# A nanobody against Entamoeba SRP9, one substitution at a time

The starting design is a nanobody that lies across a helix and a neighbouring strand of its target, the signal recognition particle 9 kDa protein from Entamoeba.

Target sequence: MKVESLAKFREYAEALFRANQNTRYFMKYRDDDLIITLKVTDNVKTYTYDIKDRKEMNAVTELNMKMMSYMSGRTKLE

Starting nanobody: QVQLQESGGGLVQAGGSLRLSCTTSGRTSGIYIMSWFRQAPGEEREFVGAIDWRSGRLYYADSVKGRFTISRDNAKNTFYLQMNSLKTEDTAVYYCAAMVYYPSTGYFDPGYWGQGTQVTVSS

In silico complex, binder last:
């Protein structure tokens, strides 16, 4: 499901991480389109958000720090 | 793969200072974010601060803002956390972490963590 704002994406991502241990977060940059796509999934539900405006990048960096924290609780450090 | 190793932890009196180091090795060319996290016994891992590697913008948790400073030395492949005015509640294992960009796939991988270094602040 493509969400309409970064704030809603973060809300859904945090809810999904709390609900399912299989939840994973991905960030992808496609140089051809100049689009950054955020994705969170537990392999059943999937939420995505496309970033086209560089003004959002500070908020995306803050989101990434939160997502790193959630994923550290699910993966042992190797 | 990126390898991260923390050092510089130890025992310090409240009000004192420590500088933590995180040495990066392996495939470091795609580092996008470098971060410090900490974990006290029985607690969840807590964000401390970060640097956006490309812009140089710094981020700090409110609990450490004004007391901790992040810096880097690219020639030494080292990422620092200068901790001043330390409090007993700063006692934790401190971890450095990286999010790494891979141009071949376009993905940013947030899964790189060091082993941790213990910081103990005595009253």
């Amino acid at each position: 499901m493509k969400v309409e704002s970064l704030a809603k994406f973060r809300e859904y991502a945090e809810a999904l991480f709390r609900a399912n241990q299989n939840t994973r977060y991905f960030m992808k940059y496609r140089d051809d389109d100049l689009i950054i796509t955020l994705k969170v999934t537990d392999n059943v539900k999937t939420y995505t958000y496309d970033i086209k405006d560089r003004k959002e990048m500070n908020a995306v960096t803050e989101l990434n720090m939160k997502m790193m924290s959630y994923m550290s609780g699910r993966t042992k450090l190797e | 793969q990126v390898q991260l190793q923390e050092s510089g932890g130890g025992l310090v009196q409240a009000g004192g200072s420590l500088r933590l180091s995180c040495t990066t090795s392996g495939r470091t060319s795609g580092i996008y974010i470098m971060s410090w996290f900490r974990q006290a016994p029985g607690e969840e891992r807590e964000f401390v601060g970060a640097i956006d590697w490309r812009s140089g913008r710094l981020y700090y948790a409110d609990s450490v803002k004004g007391r901790f400073t992040i810096s880097r030395d690219n020639a030494k492949n080292t990422f620092y956390l200068q901790m001043n005015s330390l409090k007993t509640e700063d006692t934790a294992v401190y971890y450095c972490a990286a999010m790494v960009y891979y141009p071949s796939t376009g993905y940013f991988d947030p899964g790189y963590w060091g082993q941790g270094t213990q910081v103990t602040v005595s009253s």

Numbering runs sequentially along each chain and follows no antibody scheme. The binder's CDR3 lies beside the strand, where G106 and F108 form backbone hydrogen bonds with target Y29 and M27. Binder I33, A50, R57 and Y59 cover the target helix from N58 to M65, and framework residues F37, R45, F47 and W113 extend that cover to target S72.

All structures and outcomes here are computed rather than measured, with each effect drawn from comparing predicted interfaces. Each design is built from and compared with the template, meaning the best design so far.

## CDR3 beside the strand

The first substitution is G106E in CDR3, where glycine meets target Y29 only through the backbone. In the G106E variant, predicted recognition of the target is about equal to the template's, so glycine stays. The glutamate keeps the backbone bond, touches target K28 and R30, and forms a salt bridge with K28, while binder Y32 and Y101 gain hydrogen bonds. Charged groups give up water to pair, which may cancel the benefit.

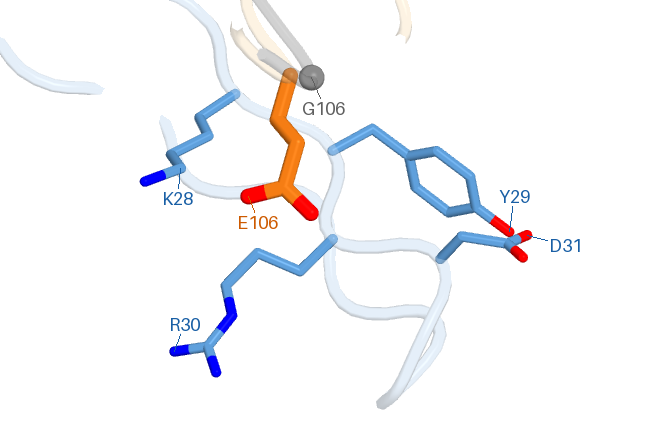
G106E beside target K28, Y29 and R30, with the old side chain in gray, the new one in orange and target residues in blue. Only one of the repeated predictions is pictured each time, with dashes for its possible hydrogen bonds; the discussion ignores those that don't recur across predictions.

## CDR1 and CDR3 over the helix

I33H replaces a CDR1 isoleucine that rests against target T61. Under I33H, predicted affinity goes up, and this design becomes the template. The histidine contacts target M65 instead, as do binder S35 and F37, although Y59 lets go of it. Binder P110 also picks up target M68. A flat ring suits a flexible methionine, and closer packing around M65 is a plausible source of the gain.

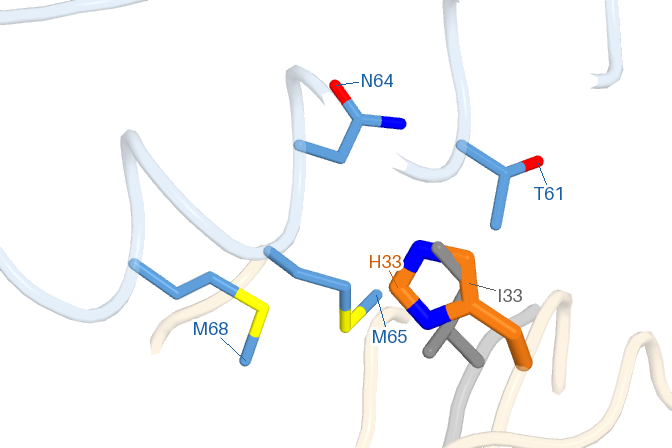
I33H with target T61, N64, M65 and M68.

P110M changes the CDR3 proline lying against target M68 and M71. The P110M variant is modelled to bind better, and the substitution is carried forward. Methionine keeps both contacts and extends to target Y25. Binder H33 adds target T61, while S35 loses its packing against M65. A longer, flexible nonpolar side chain probably fills this hydrophobic patch more completely.

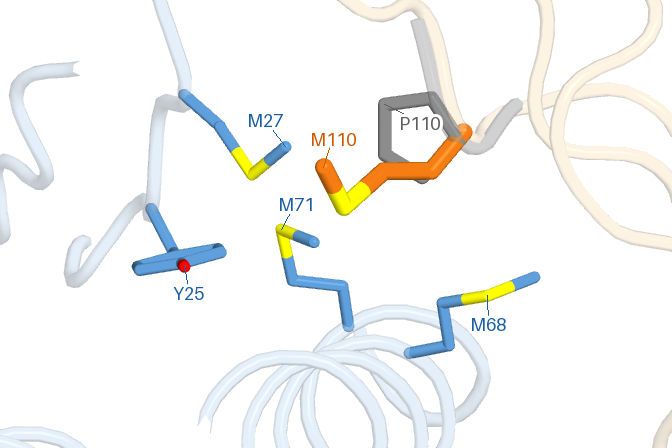
P110M among target Y25, M27, M68 and M71.

H33L puts leucine in place of the histidine that now spans target T61 and M65. In the H33L variant, computed recognition is about level with the template, which keeps histidine. Leucine touches the same residues, while binder M99 gains target M68 and A50 loses M65. In this background, covering that stretch of helix seems to matter more than polarity.

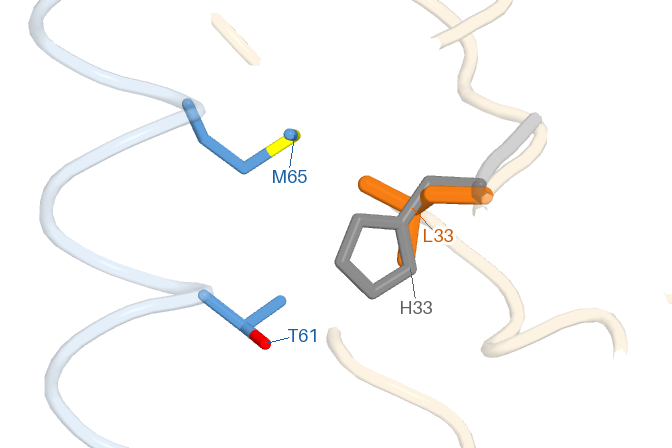
H33L next to target T61 and M65.

## CDR2 and the bases of the loops

Y59Q alters a CDR2 tyrosine that, in the current template, hydrogen bonds to target N58 and leans on T61. Under Y59Q, expected affinity goes down, so tyrosine is retained. Glutamine still touches T61 but makes no bond to N58. An amide can form hydrogen bonds too, so the ring's advantage may lie in its reach and rigid placement of the hydroxyl.

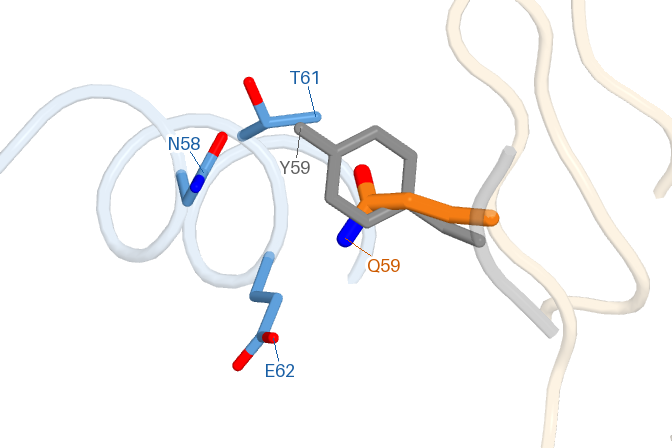
Y59Q with target N58, T61 and E62.

A98Y enlarges an alanine at the base of CDR3 that only grazes target M68. The A98Y variant is predicted to bind far worse and is dropped. The tyrosine finds no stable contact with the target. The contacts do not explain so large a loss, though a bulky ring here might crowd the nanobody's own structure.

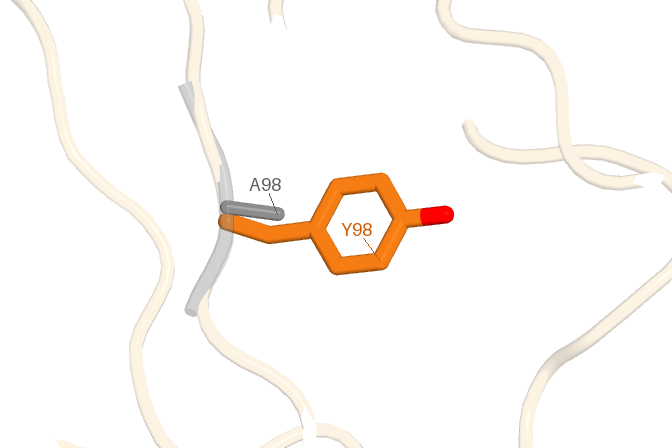
A98Y, with no target residue close enough to be drawn.

S35N changes a CDR1 serine that sits just within reach of target M65 and M68. In the S35N variant, modelled recognition is poorer than in the template, and serine stays. Asparagine settles against M68, but binder F37 loses M65, and target N58 loses both its packing with binder R57 and its hydrogen bond with Y59. The added bulk may shift the way the helix sits.

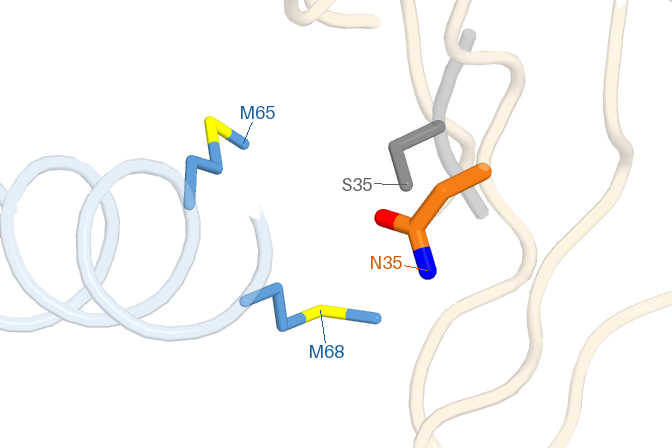
S35N near target M65 and M68.

Y59P puts proline in place of the CDR2 tyrosine that bridges target N58 and T61. Under Y59P, predicted affinity falls sharply, and the template is unchanged. Proline makes only glancing contact with T61 and no bond to N58, and binder A50 loses target M65. Proline also restricts the backbone and removes its NH, which could explain why it costs more than glutamine.

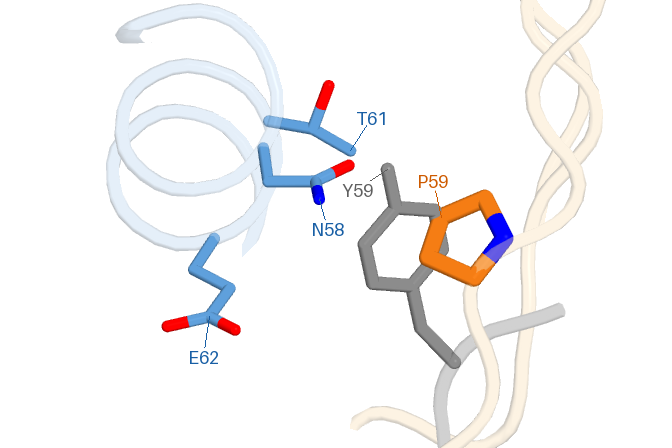
Y59P with target N58, T61 and E62.

## Along the target strand

F108L swaps a CDR3 phenylalanine that bonds through its backbone to target M27 and, in this template, lies along M27, K28 and Y29. The F108L interface is computed to bind far worse, so phenylalanine remains. Leucine keeps the backbone bond but touches only M27. Binder M99 and Y101 gain contacts, while R57 and Y59 loosen their hold on target N58. The broad ring probably seats the loop against the strand in a way leucine cannot.

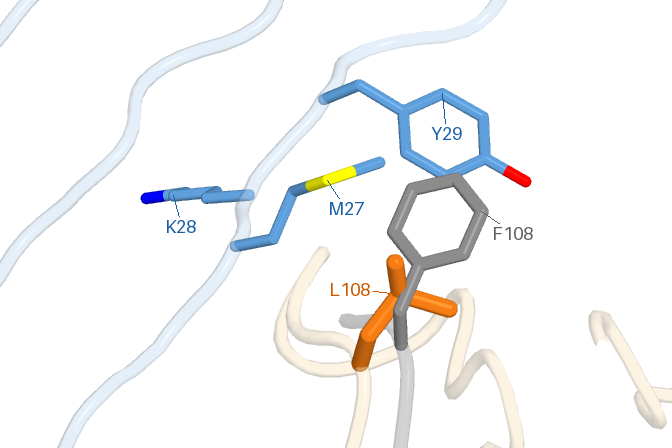
F108L along target M27, K28 and Y29.

G106E now comes on the template carrying H33 and M110, where the glycine still has only its backbone bond to target Y29. In this variant, predicted recognition roughly matches the template's, and glycine is kept. Glutamate again preserves that bond and touches target K28 and R30, this time forming its salt bridge with R30. Binder Y101 adds a bond to the Y29 backbone. The change of partner suggests a mobile charge pair that contributes little.

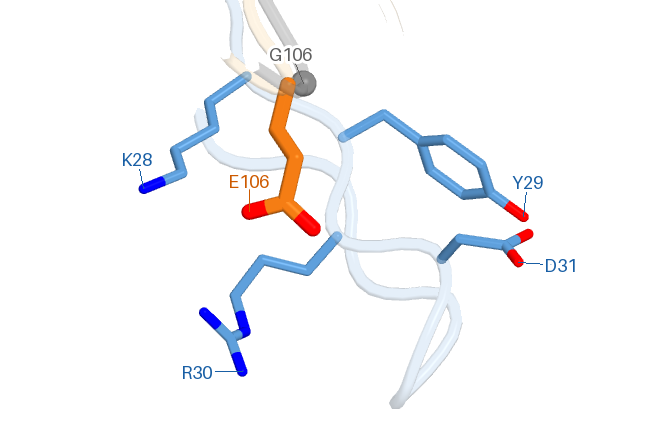
G106E with target K28, Y29, R30 and D31.

## CDR1 between strand and helix

Y32I replaces a CDR1 tyrosine that rests on target M27. Under Y32I, modelled affinity goes down, and the substitution is discarded. Isoleucine makes no lasting contact with the target. It may simply leave a nonpolar group with nothing to bury itself against.

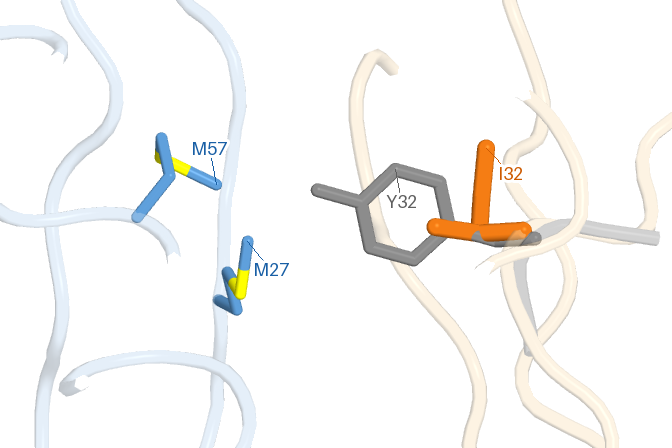
Y32I with target M27 and M57.

Y32D exchanges the same tyrosine, still against target M27, for aspartate. The Y32D variant is predicted to bind better and becomes the template. Aspartate has no lasting target contact either, so losing M27 cannot by itself explain the result of either substitution. The gains appear elsewhere: binder H33 now hydrogen bonds to target T61, and M110 spreads onto target M27 and N64. A short, water-friendly side chain may let these residues settle closer, making the benefit indirect.

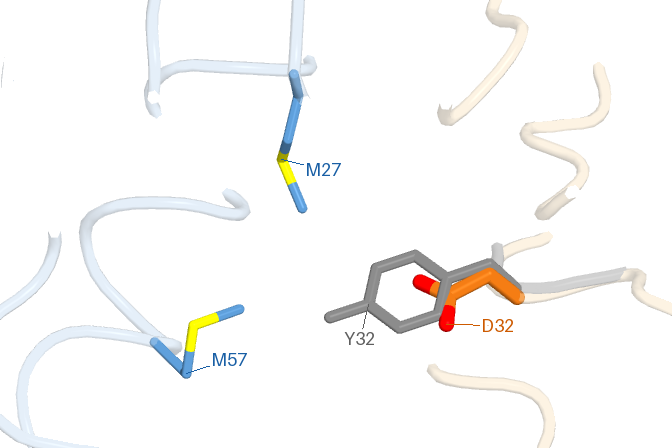
Y32D with target M27 and M57.

H33L is now made beside D32, replacing a histidine that touches target T61 and M65 and hydrogen bonds to T61. In this variant, expected recognition is poorer than in the template, so histidine stays. Leucine touches only T61 and cannot form the bond. Binder Y59 trades packing against target N58 for M65, and M99 gains M27. The same substitution is neutral in the earlier background, probably because there leucine still reaches M65 and histidine has no hydrogen bond to lose.

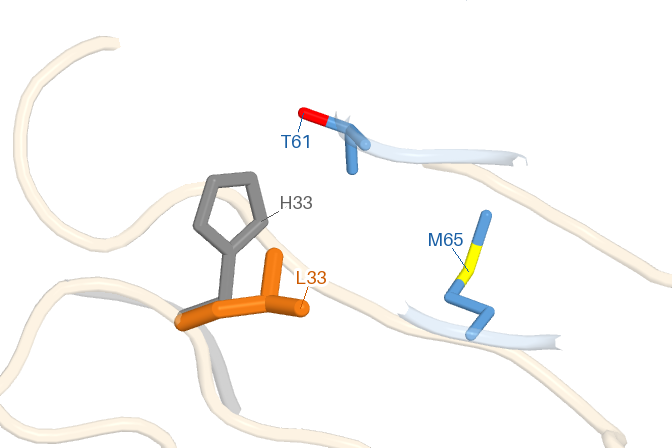
H33L in the D32 background, with target T61 and M65.

## Loop side chains across the site

Y101L changes a CDR3 tyrosine that lies against target Y29. Under Y101L, computed affinity drops steeply, and tyrosine is retained. Leucine has no stable target contact. Binder H33 and A50 lose target M65 and Y107 loses F26, despite new contacts from binder M99 and F108. The pairing of aromatic rings likely anchors the loop and helps position the rest of the binder.

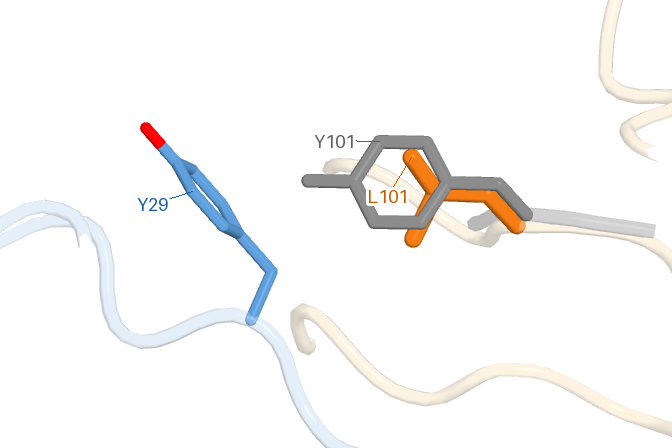
Y101L beside target Y29.

H33S shortens the CDR1 histidine that bonds to target T61 and covers both it and M65. The H33S variant is modelled to bind far worse, leaving the template as it is. Serine merely brushes M65 and loses T61, though binder F108 gains target K28. Polarity alone is apparently not enough, since the side chain must also reach the helix.

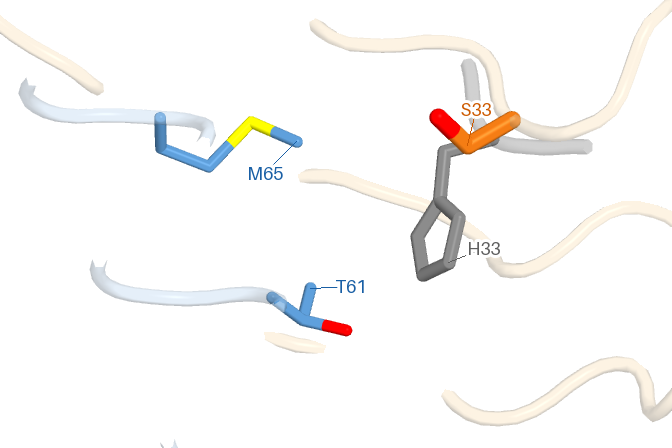
H33S with target T61 and M65.

R57K replaces a CDR2 arginine that touches target N58 and hydrogen bonds to it. In the R57K variant, predicted recognition is about equal to the template's, so arginine stays. Lysine touches N58 without the hydrogen bond, and binder Y59 loses its packing against N58. The arginine's bond therefore seems dispensable, at least when another long, basic side chain takes its place.

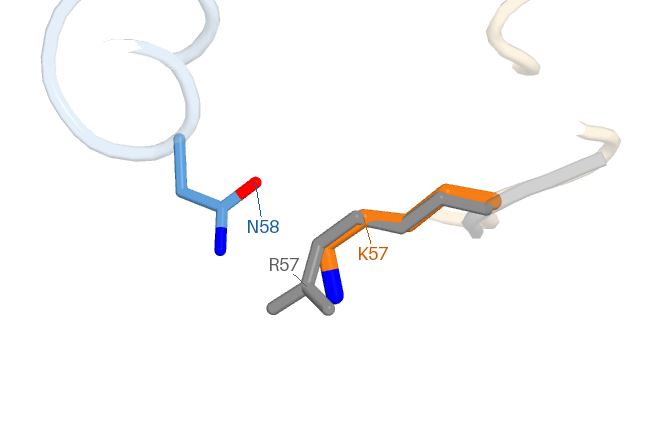
R57K next to target N58.

## The whole interface

The best design overall carries Y32D, I33H and P110M. It is predicted to bind far better than the starting nanobody, with moderate confidence in the modelled interface.

Final sequence: QVQLQESGGGLVQAGGSLRLSCTTSGRTSGIDHMSWFRQAPGEEREFVGAIDWRSGRLYYADSVKGRFTISRDNAKNTFYLQMNSLKTEDTAVYYCAAMVYYPSTGYFDMGYWGQGTQVTVSS

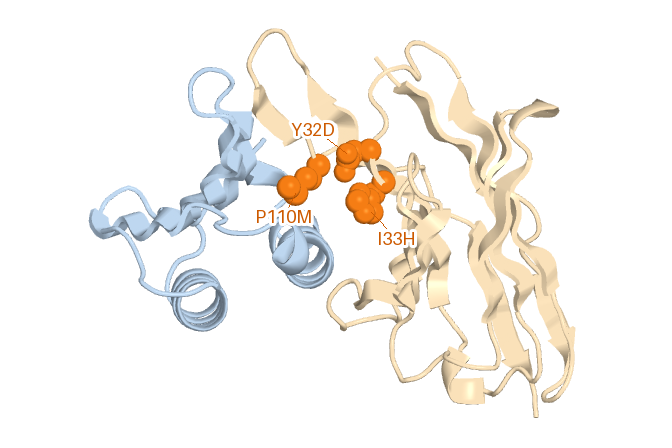
The final complex, with the target in pale blue, the binder in pale orange and the side chains from Y32D, I33H and P110M as orange spheres.

The predictions favor a binder that covers the target's methionine-rich helix while pairing CDR3 with the adjacent strand. On the helix, they prefer a side chain at binder position 33 that reaches target M65 and hydrogen bonds to T61, as histidine does, and a tyrosine at 59 that reaches target N58. Framework residues F37, R45, F47 and W113 also contact the helix, though no substitution tests them. At binder position 110, long, nonpolar methionine beats proline, linking target Y25 and M27 to M68 and M71. At 32, aspartate is preferred to tyrosine or isoleucine even without a contact of its own.

Along the strand, the favored design keeps the aromatic rings of binder Y101 and F108, together with the backbone bonds from G106 and F108. Glutamate at 106 and lysine at 57 are tolerated but bring no predicted gain. The predictions argue against leucine at 101 or 108, glutamine or proline at 59, a side chain as small as serine at 33, and the added bulk of asparagine at 35 or tyrosine at 98.